# Working out an antibody interface with a DUF3303 protein

The target is a bacterial DUF3303 domain-containing protein. Its site consists of helical surfaces and adjoining loops, and the binder is an antibody Fv.

Target sequence: MKFMINWTVHEDKRHEVLQTFGSMTPEDDAAQRGPSMTQIGRWHEPVSGTGVAIVEADSMDTVTAFLLNWNHVCDIEVTPVLDDAETRAVVQSLS

Starting design: VH: EVQLVESGGGLVQPGGSLRLSCAASGFTFRKHDMNWVRQAPGKGLEWVSYISNDGSTIYYADSVKGRFTISRDNAKNSLYLQMNSLRAEDTAVYYCAREAPFMSLYGEISVLLYWGQGTLVTVSS VL: DIVMTQSPLSLPVTPGEPASISCRSSQSLVDSNGNTLLDWYLQKPGQSPQLLIYLVSNLVSGVPDRFSGSGSGTDFTLKISRVEAEDVGVYYCMQNLDLITFGQGTRLEIK

Numbering is sequential along each chain. The site spans target residues from T20 to P35 and from L68 to V73. All structures and binding outcomes here are computational estimates, and none has been measured.

## Mutant 1

Problem: In CDR-H3, heavy-chain F102 rests against target A31 and Q32, while heavy-chain Y114 lies against target E27 and D28 and hydrogen-bonds to D28. Assess whether the F102I, Y114F mutant is likely to gain or lose affinity.

Solution: It is predicted to gain affinity, and both mutations are carried forward. I102 keeps target Q32 but leaves A31. F114, lacking the hydroxyl, keeps target E27 but leaves D28. Heavy-chain P101 now meets target M24, so the loop may settle better, though neither mutation can be credited alone.

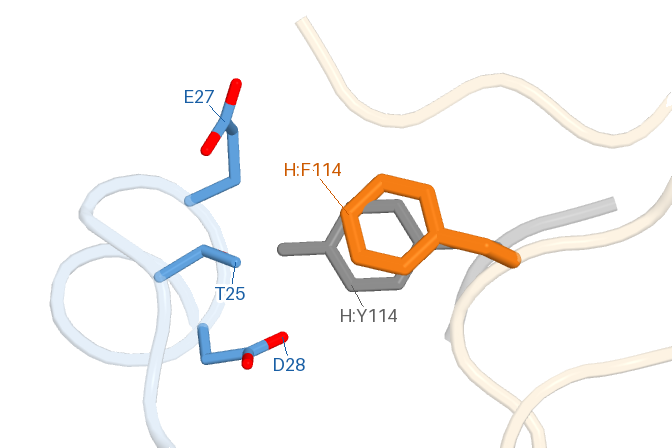
Heavy-chain Y114F, with the old side chain gray, the new one orange, and target T25, E27 and D28 blue. Throughout, dashed lines are the polar contacts of just the one model drawn; only those that persist from model to model count as bonds in the text.

## Mutant 2

Problem: Heavy-chain G107, in CDR-H3, only grazes target H72. Could G107M give the binder a tighter predicted hold?

Solution: No, the predicted hold is far looser, and the mutation is dropped. No reliable placement on the target emerges. The loop may need glycine's small size or backbone freedom.

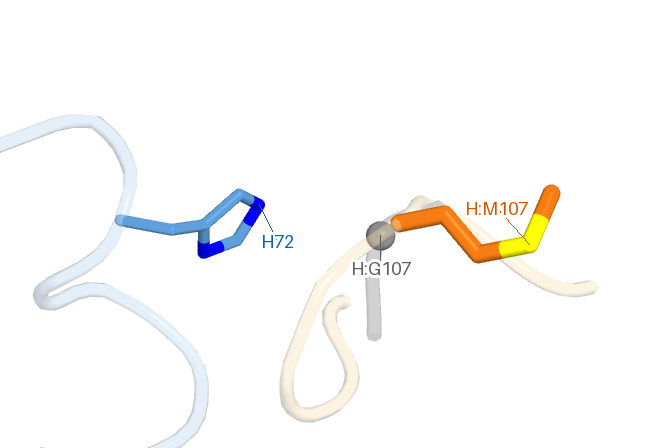
Heavy-chain G107M beside target H72.

## Mutant 3

Problem: Heavy-chain P101, in CDR-H3, sits against target T20 and M24. Indicate whether P101S raises, lowers or preserves predicted binding.

Solution: It lowers predicted binding, so proline stays. Serine merely brushes target Q32, and heavy-chain E108 loses its hydrogen bond to target T20. Proline's ring probably supplies both a nonpolar surface and a restraint on loop shape.

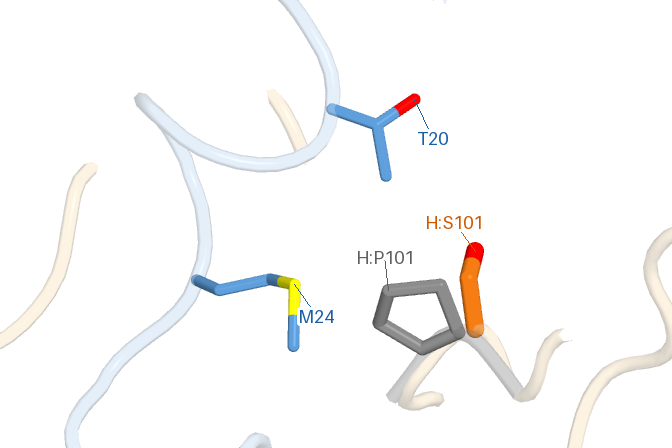
Heavy-chain P101S with target T20 and M24.

## Mutant 4

Problem: Light-chain Y54, a framework residue, lightly touches target A31 and Q32. Suppose Y54Q is introduced. What happens to binding?

Solution: It is predicted to weaken sharply, so tyrosine stays. The complex cannot be modelled with confidence. Such faint contacts do not explain the loss, although the aromatic ring may support neighboring loops.

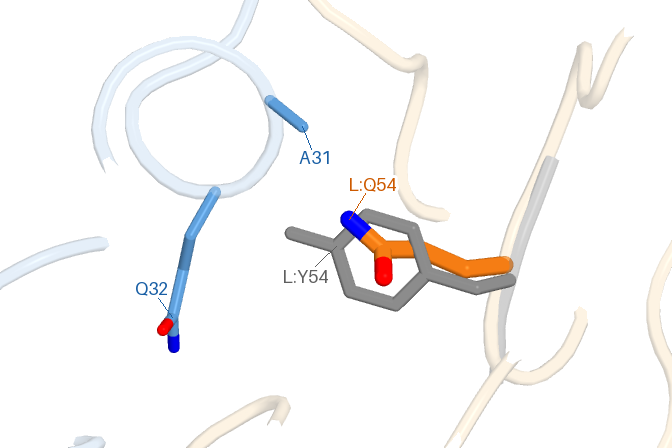
Light-chain Y54Q near target A31 and Q32.

## Mutant 5

Problem: In CDR-H3, heavy-chain M103 leans on target W70, and the heavy-chain L105 backbone hydrogen-bonds to target N69. Assess whether the M103I, L105R mutant is likely to gain or lose affinity.

Solution: Likely neither: predicted affinity holds, and the pair is not kept. I103 still meets target W70 and adds a backbone hydrogen bond to target Q32, while R105 keeps the bond to target N69. However, heavy-chain S104 and E108 lose their bonds to target H72 and T20, respectively. Gains and losses may cancel.

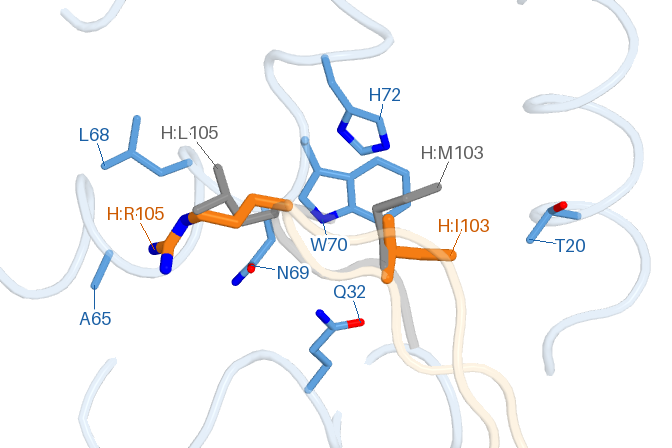
Heavy-chain M103I and L105R among target residues including Q32, N69, W70 and H72.

## Mutant 6

Problem: Heavy-chain L105 bonds to target N69 through its backbone. Could L105R alone tighten the predicted hold?

Solution: Yes, the predicted hold is far tighter, making this the best design so far. Arginine makes the same backbone bond, so the contacts do not explain the gain. Its positive charge may suit a target rich in acidic residues. Comparison with mutant 5 suggests that M103I cancels the benefit, perhaps because branched isoleucine fits less easily than flexible methionine.

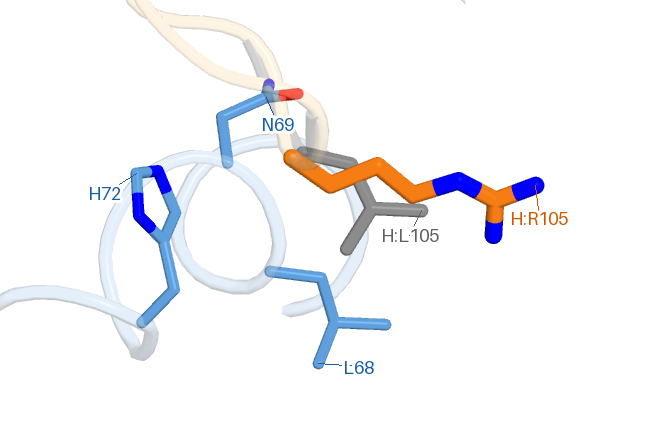
Heavy-chain L105R with target L68, N69 and H72.

## Mutant 7

Problem: Heavy-chain R98, in CDR-H3, forms a salt bridge with target D28. Light-chain S61, in CDR-L2, hydrogen-bonds to the target backbone at A30, A31 and G34. Indicate whether R98G with S61G raises, lowers or preserves predicted binding.

Solution: The pair lowers predicted binding greatly and is discarded. G98 makes no lasting target contact, and G61 retains only the backbone bond to target A31. Losing the charge pair or serine's hydroxyl could each matter, and this mutant cannot separate them.

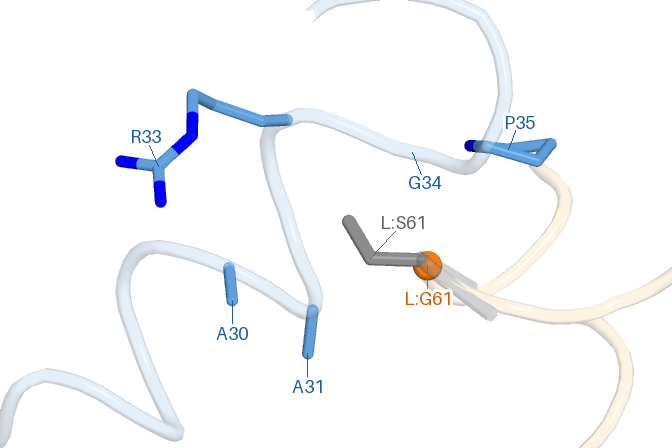
Light-chain S61G with target A30, A31, R33, G34 and P35.

## Mutant 8

Problem: Heavy-chain M103 touches target W70, and its backbone now bonds to target Q32. Suppose M103F is introduced. How does binding respond?

Solution: It is expected to weaken greatly, so methionine stays. Phenylalanine keeps those contacts and also reaches target T20 and M24. Yet heavy-chain P101 and E108 lose their contacts with T20, and heavy-chain S104 loses its bond to target H72. The rigid ring seems to gain contact by displacing its neighbors.

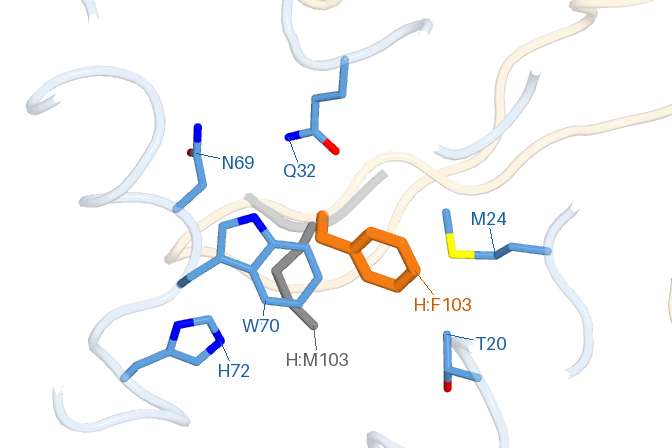
Heavy-chain M103F among target residues including T20, M24, Q32 and W70.

## Mutant 9

Problem: Heavy-chain P101 rests on target T20 and M24, and heavy-chain G107 skims target H72. Assess whether the P101N, G107L mutant is likely to gain or lose affinity.

Solution: It is predicted to lose much affinity and is set aside. There is no dependable model of its contacts. Either mutation could be responsible, since mutants 2 and 3 suggest that both positions help shape the loop.

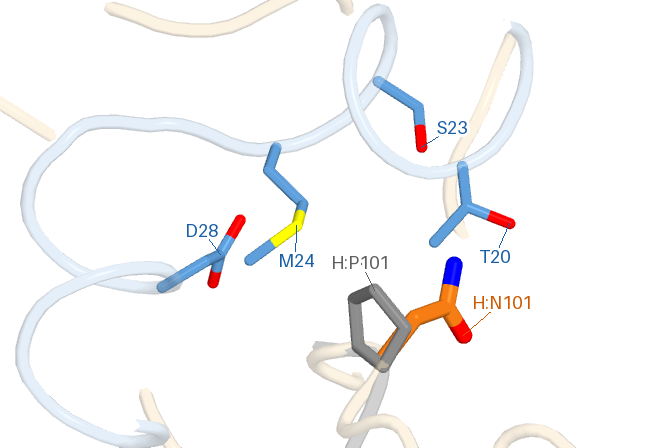
Heavy-chain P101N with target T20, S23, M24 and D28.

## Mutant 10

Problem: Heavy-chain K31, in CDR-H1, lies against target S23. Could K31Q give a tighter predicted hold?

Solution: No, the predicted hold stays similar, and the mutation is not kept. Glutamine meets target S23 too, suggesting that this contact does not need lysine's charge.

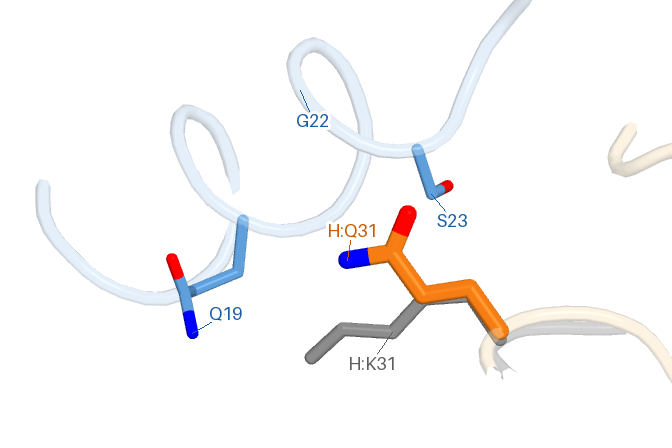
Heavy-chain K31Q beside target Q19, G22 and S23.

## Mutant 11

Problem: Heavy-chain P101 contacts target T20 and M24. Indicate whether P101H raises, lowers or preserves predicted binding.

Solution: It lowers predicted binding, and proline remains. Histidine only grazes target S23, and heavy-chain S104 loses its bond to target H72. Neither small serine nor larger histidine reproduces proline's contacts, which points to a need for its particular shape.

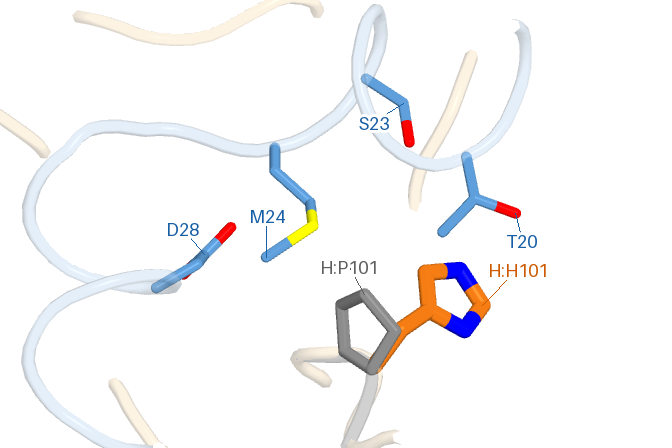
Heavy-chain P101H with target T20, S23, M24 and D28.

## Mutant 12

Problem: In CDR-H3, the heavy-chain S104 backbone hydrogen-bonds to target H72, which heavy-chain G107 just reaches. Suppose S104N and G107F are introduced together. What happens to binding?

Solution: It is predicted to weaken severely, and neither mutation is kept. No trustworthy bound arrangement appears. Crowding at position 107 would fit mutants 2 and 9, but S104N may contribute.

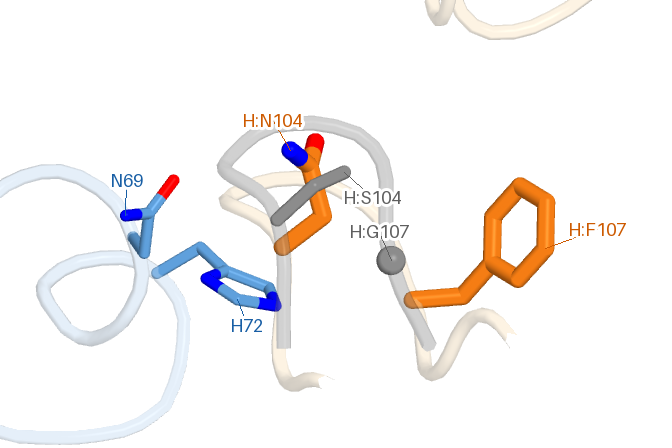
Heavy-chain S104N and G107F near target N69 and H72.

## Mutant 13

Problem: Heavy-chain S104 bonds through its backbone to target H72. Assess whether S104Y is likely to gain or lose affinity.

Solution: A large loss is predicted, so serine stays. Tyrosine gives up the bond and scarcely reaches target N69, while heavy-chain P101 comes away from target T20 and M24. The bulky ring probably shifts the loop, illustrating how a backbone bond can depend on side-chain size.

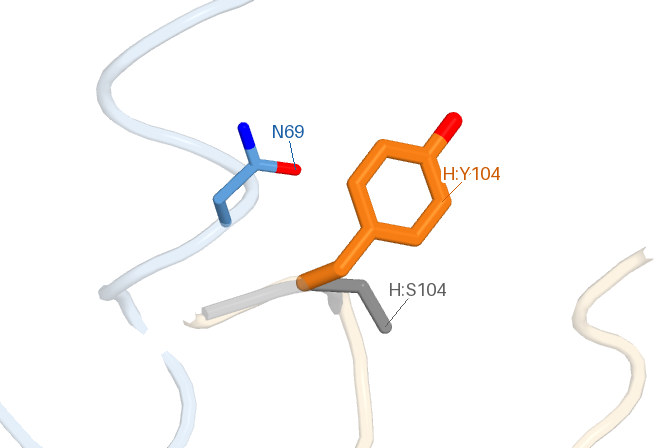
Heavy-chain S104Y beside target N69.

## Mutant 14

Problem: Heavy-chain K31 touches target S23, and heavy-chain E108, in CDR-H3, hydrogen-bonds to target T20. Could K31F with E108L tighten the predicted hold?

Solution: Yes, the predicted hold is tighter, and this becomes the best design so far. F31 lies against target S23, and L108 trades the hydrogen bond for packing against target T20. Leucine may suit threonine's methyl group, and removing a negative charge may help against an acidic target. Neither mutation is tested alone, so the credit is unresolved.

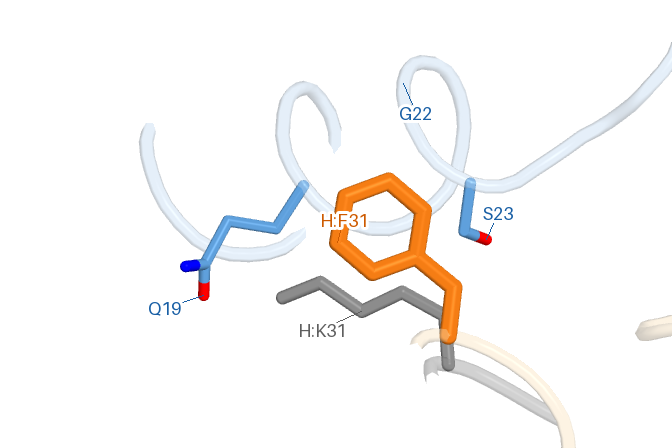
Heavy-chain K31F beside target Q19, G22 and S23.

## Mutant 15

Problem: Heavy-chain R98 pairs its charge with target D28. Indicate whether R98L raises, lowers or preserves predicted binding.

Solution: It lowers predicted binding steeply, so arginine stays. Leucine hardly reaches target D28, and heavy-chain H32 loses its bond to the target S23 backbone. Together with mutant 7, this suggests that the salt bridge anchors the interface.

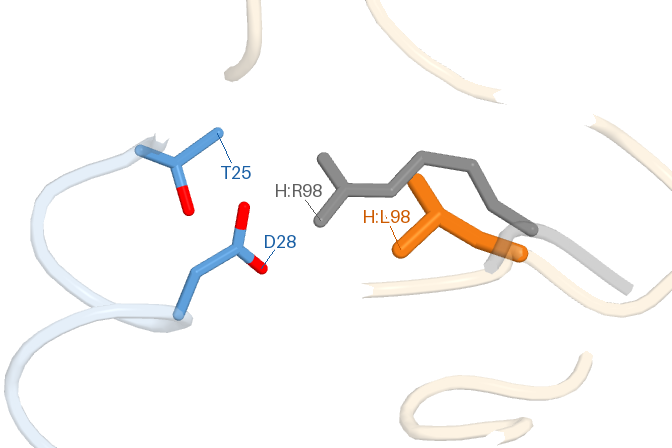
Heavy-chain R98L with target T25 and D28.

## Mutant 16

Problem: Light-chain S61 bonds to the target backbone at A30, A31 and G34. Suppose S61N is introduced. What happens to binding?

Solution: Little change is predicted, and serine is retained. Asparagine bonds to the target A31 backbone and rests against target A30 and G34. That packing may offset the lost hydrogen bonds.

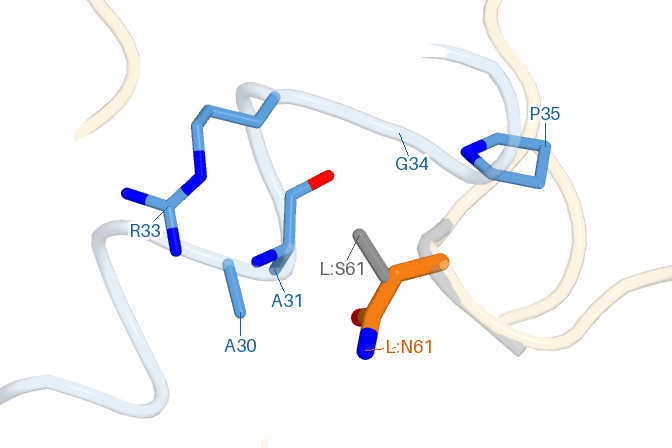
Light-chain S61N with target A30, A31, R33, G34 and P35.

## The final design

The overall best is mutant 14, carrying heavy-chain K31F, F102I, L105R, E108L and Y114F with an unchanged light chain. Its interface is modelled confidently, and its predicted binding is far better than the starting design's.

Final sequence: VH: EVQLVESGGGLVQPGGSLRLSCAASGFTFRFHDMNWVRQAPGKGLEWVSYISNDGSTIYYADSVKGRFTISRDNAKNSLYLQMNSLRAEDTAVYYCAREAPIMSRYGLISVLLFWGQGTLVTVSS VL: DIVMTQSPLSLPVTPGEPASISCRSSQSLVDSNGNTLLDWYLQKPGQSPQLLIYLVSNLVSGVPDRFSGSGSGTDFTLKISRVEAEDVGVYYCMQNLDLITFGQGTRLEIK

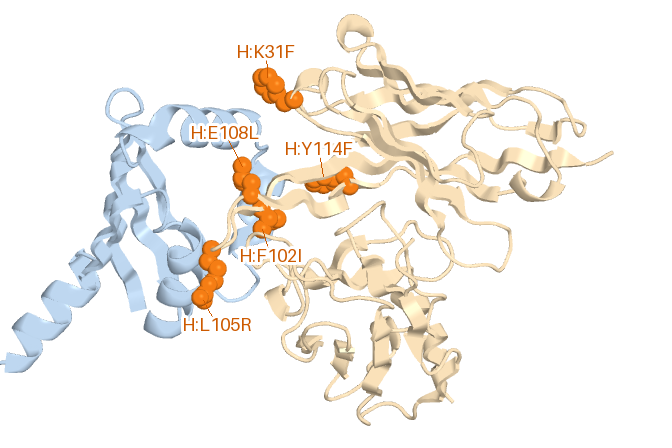
The final complex, with the target pale blue, the binder pale orange and side chains that differ from the start as orange spheres.

## What this target wants

The predictions favor an interface carried by heavy-chain CDR-H3: positive R98 against target D28, compact P101 against target T20 and M24, and flexible M103 against target W70. They also favor small residues at heavy-chain 104 and 107, near target H72, and arginine at heavy-chain 105, beside target N69.

Nonpolar heavy-chain I102 with F114, and F31 with L108, are favored as pairs. Light-chain 54 prefers tyrosine to glutamine, while light-chain 61 accepts serine or asparagine.

The predictions argue against removing the heavy-chain R98 charge, replacing P101, or adding bulk at 103, 104 or 107 in the same loop. Extra contact at one position appears to be a poor trade when it unseats the neighbors.